# Mutating a minibinder against NADH-quinone oxidoreductase subunit C

The target is NADH-quinone oxidoreductase subunit C from Trichlorobacter lovleyi.

Target sequence: MADTNRAVEKLQGKFEASILEVKQDRGDWIVTVKKEDIVAVLAFLKQECKFDMLTDVTAVDYLGKAADRFMMVYQLTSVPFKDRLRIKAPVAEADCVIGSATQVYGSANWLEREVFDLFGIRFDKHPDLRRILMTPDWEGHPLRKDYPLQGPGREPYKGRLS

Starting binder sequence: GELSDEEAEDEAMQARINFRVGLSRAGKLQPLDSAQDRRDFAAAGAYLVETMRSRGDPAADEAERLFQARLQ

All structures and effects on binding described here come from computation, not measurement.

## The first helix and the charged contacts

The first mutant changes binder alanine 12 to leucine and is predicted to destabilize the complex severely. Ala12, on the first helix, only grazes target Ala59 and Val60, and with leucine the binder cannot be placed reliably. The branched side chain may fit poorly here, though no contact establishes this. Alanine stays.

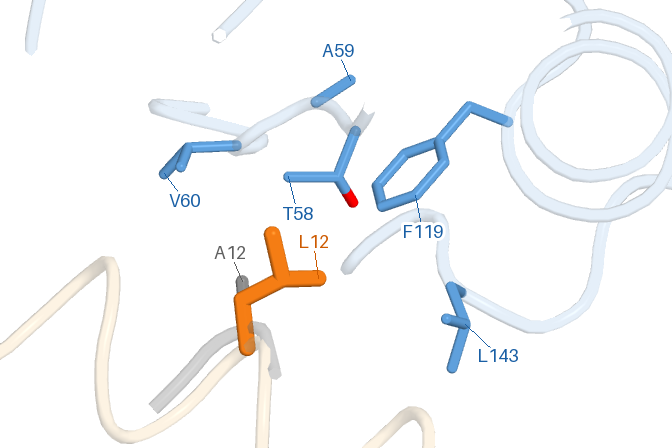
Binder alanine 12 to leucine near target Ala59, Val60 and Phe119, with the old side chain gray, the new one orange and target residues blue. In every panel, a dashed line is a polar contact in that particular model; a bond that most other predictions lack is treated as absent in the text.

Changing binder aspartate 5 to tyrosine, serine 34 to glutamine and aspartate 37 to glutamine is predicted to weaken binding greatly. In the starting design, Asp5 forms salt bridges with target Lys23 and Lys88, Asp37 pairs with target Arg113 and Arg130, and Ser34 brushes that same Arg130. The mutant has no dependable bound structure. Losing acids that face basic patches is a plausible cause, but the mutations are not tested separately, and none is kept.

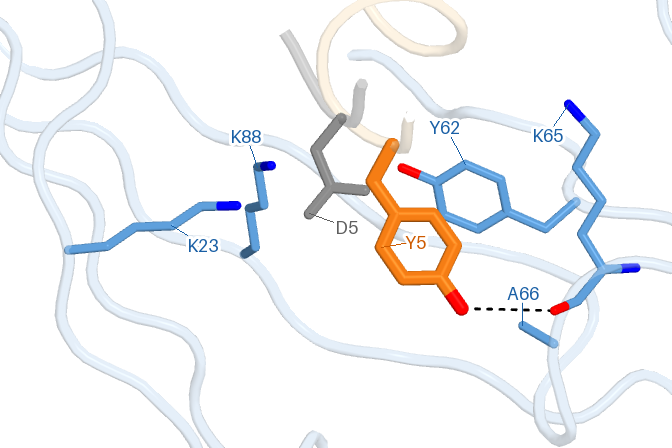
Binder aspartate 5 to tyrosine, with target Lys23, Tyr62 and Lys88.

## The loop and its neighboring helices

Binder glutamine 30 to valine, aspartate 40 to leucine and leucine 66 to glutamine are together predicted to be very harmful. Gln30, in the loop, hydrogen-bonds to the target backbone from Arg131 to Met134. Asp40, on the second helix, rests against target Trp110 and pairs with Arg113, while binder Leu66 has no lasting contact with the target. The mutant's placement is uncertain, so lost polar contacts or a disturbed third helix are only possible explanations. The starting design stands.

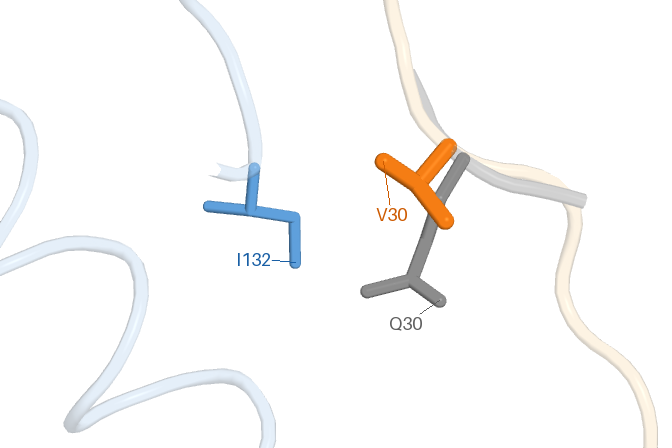
Binder glutamine 30 to valine beside target Ile132, with the old binder superimposed on the new pose.

Binder glycine 22 to aspartate is predicted to stabilize the complex greatly. Glycine makes no steady contact from this spot on the first helix, whereas aspartate hydrogen-bonds to target Tyr157. The backbones of binder Asn18 and Phe19 also gain hydrogen bonds to that tyrosine, and binder Asp33 pairs with target Arg130. The benefit may come from this network, or from replacing a flexible glycine within a helix. This becomes the best design so far.

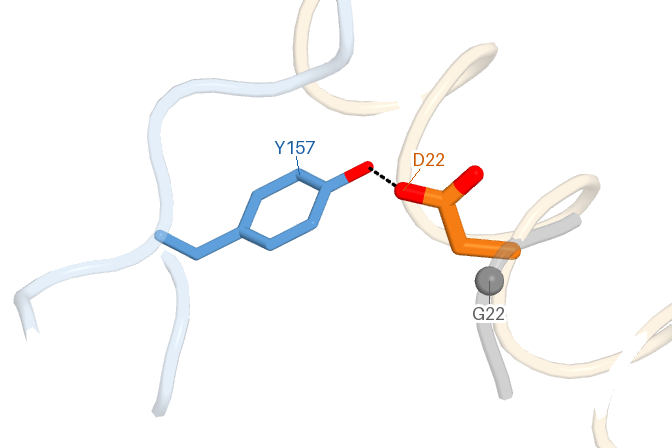
Binder glycine 22 to aspartate, with target Tyr157.

The next mutant adds binder asparagine 18 to aspartate, arginine 20 to isoleucine and glutamine 30 to alanine, and is predicted to strengthen binding. Position 18 trades its contacts with target Tyr157 for a salt bridge to target Arg160. Position 20 gives up target Trp110 and a salt bridge to Glu114, and instead lies against target Leu133, a natural partner for isoleucine. Ala30 loses the glutamine's side-chain hydrogen bonds but keeps the main-chain bond to target Leu133. The gains may outweigh a loss in the loop, though no mutation can be credited alone. All three are carried forward.

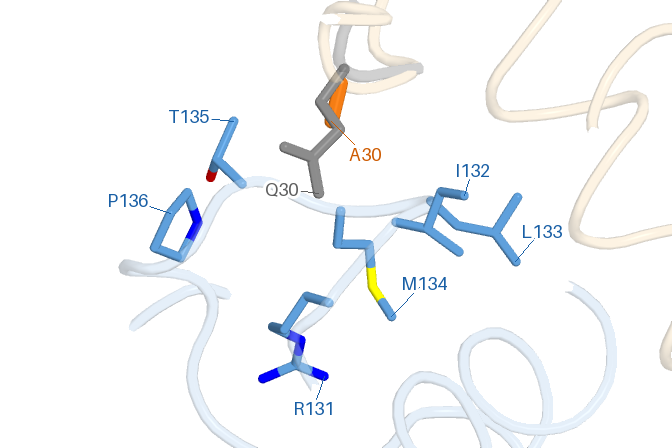
Binder glutamine 30 to alanine, alongside target Arg131 through Pro136.

On the second helix, binder tyrosine 47 to histidine is predicted to be slightly helpful. Both rings touch and hydrogen-bond to target Asp56, and histidine also reaches target Trp110. Binder Ala43 gains contact with that tryptophan as binder Phe41 loses it, and binder Asp40 pairs with target Arg113. The smaller ring may let the helix settle a little differently. Histidine is kept.

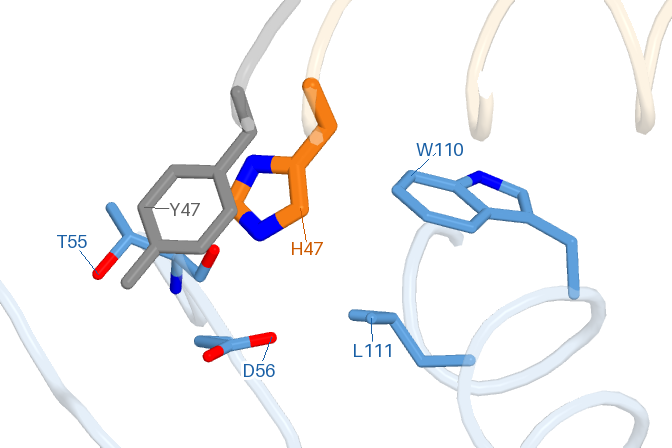
Binder tyrosine 47 to histidine, with target Asp56, Trp110 and Leu111.

Changing binder alanine 8 to glutamate, alanine 30 back to glutamine and alanine 44 to tyrosine is predicted to stabilize the complex. Glu8 keeps the contact with target Tyr62 and adds a salt bridge to Lys65. Gln30 again hydrogen-bonds to the backbone of target Arg131 and Met134. Where Ala44 meets only target Trp110, Tyr44 also reaches target Ile132 and Leu133 and hydrogen-bonds to Glu114. A ring tipped with a hydroxyl seems suited to this partly nonpolar, partly charged surface, although each mutation's share is unknown. This is now the best design so far.

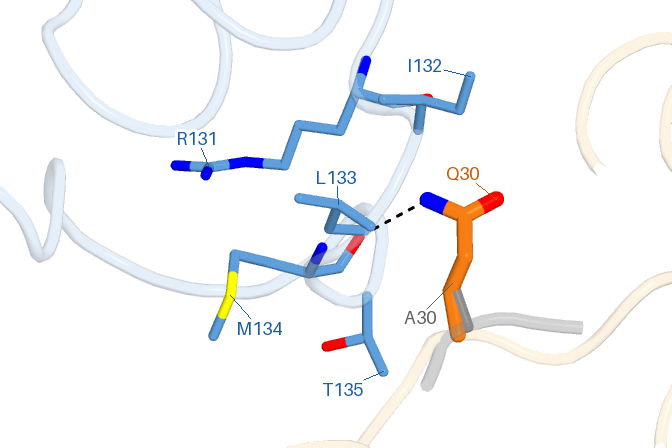
Binder alanine 30 to glutamine, alongside target Arg131 through Thr135.

Binder aspartate 22 to phenylalanine, glutamine 30 to isoleucine and aspartate 37 to glutamine are predicted to weaken binding sharply. Asp22 has no steady contact in the best design so far, while Phe22 lies against target Tyr157 and Leu161. Ile30 retains the main-chain bond to target Leu133 but cannot make side-chain hydrogen bonds, and Gln37 only skims target Arg130, the aspartate's salt-bridge partner. The added nonpolar contact apparently fails to repay the polar losses, and the mutant is dropped.

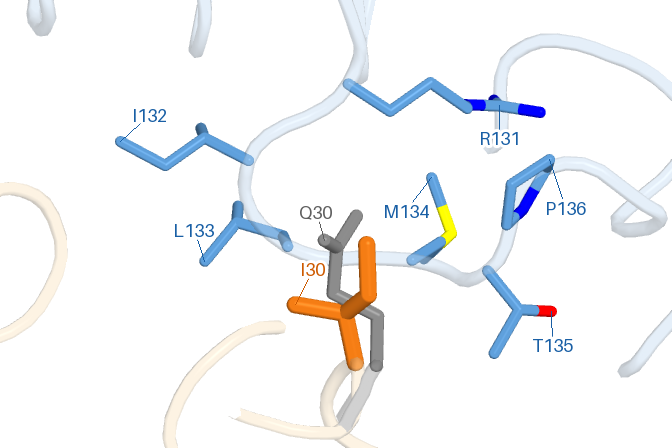
Binder glutamine 30 to isoleucine, with target Arg131 through Pro136.

## The target-facing sides of the helices

Binder glutamate 6 to tyrosine, glutamate 11 to tryptophan and alanine 12 to tyrosine are predicted to leave binding about unchanged. Position 6 loses both a salt bridge to target Lys23 and a likely repulsion from Asp25, and gains a hydrogen bond to target Asp28. Trp11 reaches target Gly159 and Arg160, where glutamate has no steady partner. Tyr12 extends from target Val60 to Asp61 and Phe119, so bulk alone seems unlikely to explain the earlier leucine result, though the surrounding design now differs. The extra contacts bring no net gain, and the mutations are not kept.

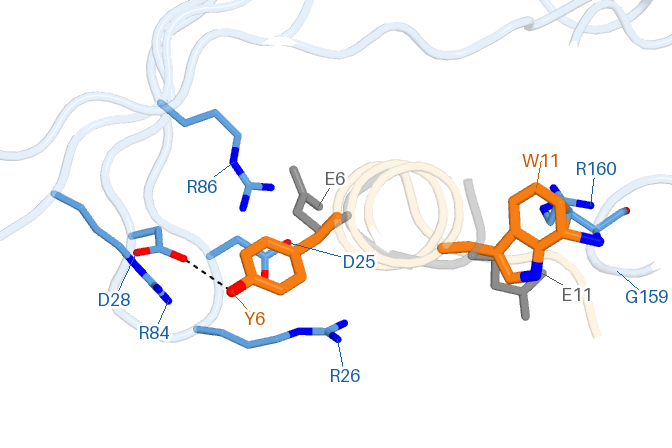
Binder glutamate 6 to tyrosine and glutamate 11 to tryptophan, with target Asp25, Arg26, Asp28, Gly159 and Arg160.

A mutant combining binder glutamate 8 to methionine, glutamate 11 to glutamine and aspartate 37 to tryptophan is predicted to destabilize the complex. Met8 touches target Val60 and Tyr62 but loses the salt bridge to Lys65, and position 11 remains without a steady partner. Trp37 leans on target Arg130 without balancing its charge, and binder Asp40 loses its pairing with target Arg113. The missing salt bridges are a likely cause, and the mutant is set aside.

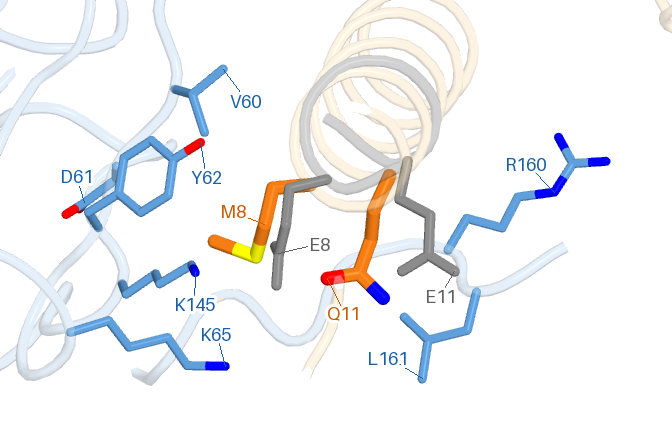
Binder glutamate 8 to methionine and glutamate 11 to glutamine, with target Val60, Tyr62, Lys65 and Lys145.

Binder histidine 47 to phenylalanine is predicted to be harmless, with no clear benefit. The hydrogen bond to target Asp56 disappears, while the new ring keeps contact with target Leu111 and adds Thr55. That bond therefore seems dispensable, or is offset by changes elsewhere, such as binder Asp10 pairing with target Arg26. Histidine stays.

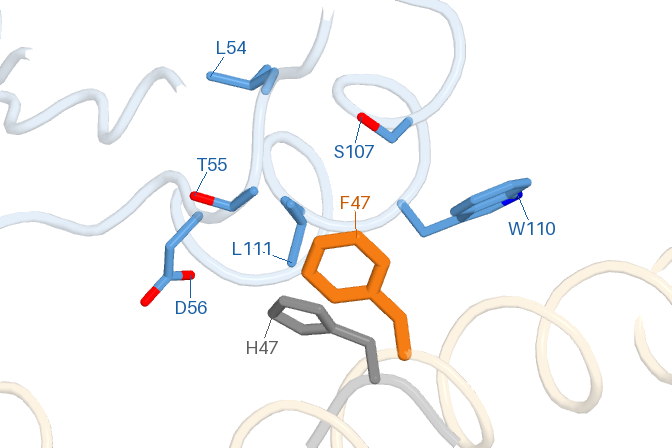
Binder histidine 47 to phenylalanine, with target Thr55, Asp56 and Leu111.

Changing binder methionine 13 to valine is predicted to have little effect on binding. Methionine lightly brushes target Asp56 and Thr58, and valine brushes only the latter. Neither appears to contribute much to the interface, and methionine is retained.

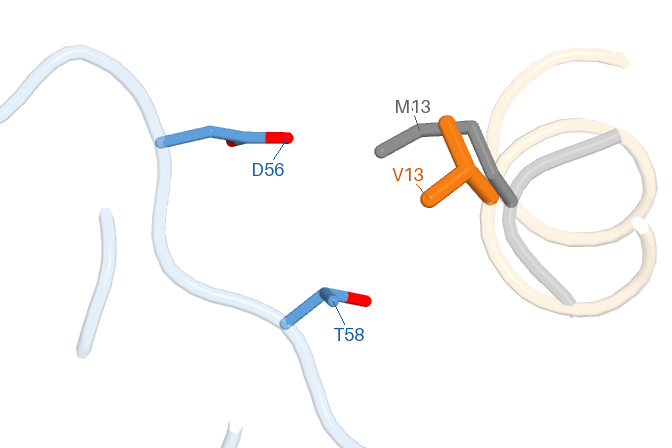
Binder methionine 13 to valine, with target Asp56 and Thr58.

Binder glutamate 8 to tryptophan is predicted to leave the complex about as stable as before. The ring keeps the contact with target Tyr62 and exchanges the salt bridge to Lys65 for contact with target Arg154. Binder Glu2 takes over the pairing with that lysine, which may explain why the charge at position 8 can be spared. The mutation is not adopted.

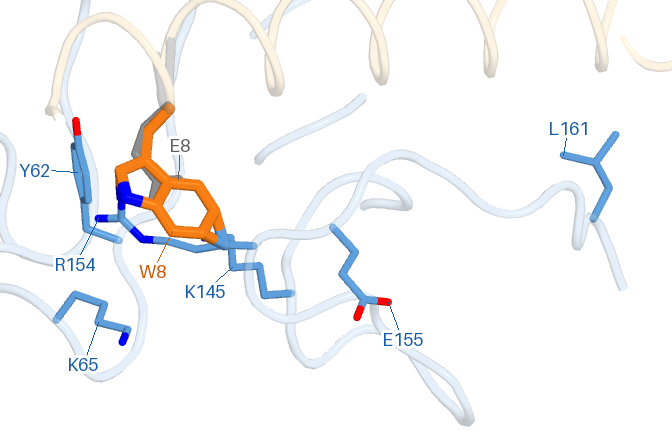
Binder glutamate 8 to tryptophan, with target Tyr62, Lys65 and Arg154.

Binder histidine 47 to glutamine is predicted to be neutral. Glutamine hydrogen-bonds to the backbone of target Thr55 in place of Asp56 and still touches target Leu111. The site seems to accept several shapes and bonding patterns, and histidine remains.

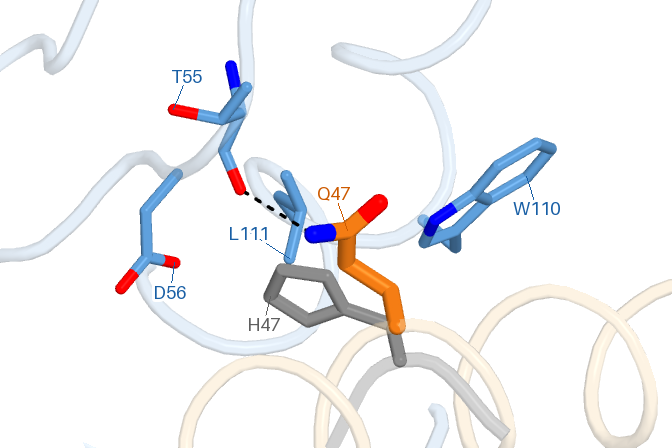
Binder histidine 47 to glutamine, with target Thr55, Asp56 and Leu111.

## The whole interface

The best design overall carries alanine 8 to glutamate, asparagine 18 to aspartate, arginine 20 to isoleucine, glycine 22 to aspartate, alanine 44 to tyrosine and tyrosine 47 to histidine, with binder Gln30 restored. It is predicted to bind far more strongly than the starting design, through a confidently modelled interface.

Final binder sequence: GELSDEEEEDEAMQARIDFIVDLSRAGKLQPLDSAQDRRDFAAYGAHLVETMRSRGDPAADEAERLFQARLQ

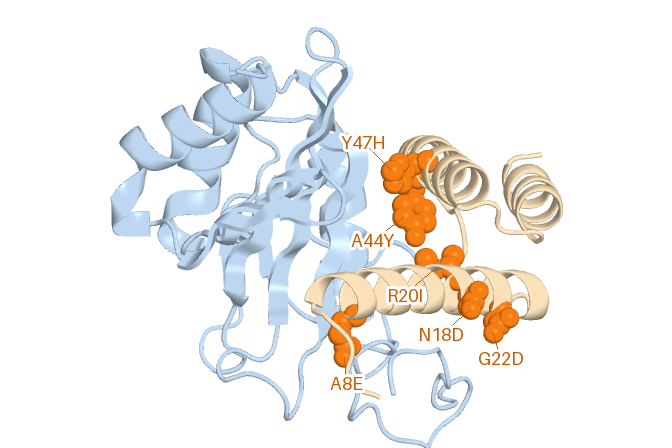
The final complex, with the target pale blue, the binder pale orange and side chains that differ from the start as orange spheres.

The predictions favor acids facing the target's basic patches: binder Asp5 at target Lys23, binder Glu9 at target Arg86 and Lys88, and binder Asp37 and Asp40 around target Arg113 and Arg130. Binder Arg16 supplies the opposite charge for target Asp56 and Glu114. Nonpolar binder Phe19, Ile20, Leu23 and Leu29 cover the target surface around Leu118, Leu133 and Met134, and binder Tyr44 extends this patch to target Trp110. These preferences rest on modelled contacts or combined mutations.

The clearest single predicted gain is aspartate over glycine at binder position 22, although its hydrogen bond to target Tyr157 does not persist in the final design. Glutamine at binder position 30 engages the target backbone most fully, with alanine also tolerated. Binder positions 8, 13 and 47 are permissive among the residues tried.

The predictions disfavor leucine at binder position 12. They also disfavor combinations that remove binder Asp5, Asp37 or Asp40, or put valine or isoleucine at position 30, though none of these is tested alone. They favor keeping the salt bridges and loop hydrogen bonds intact over adding large rings simply to touch more of the target.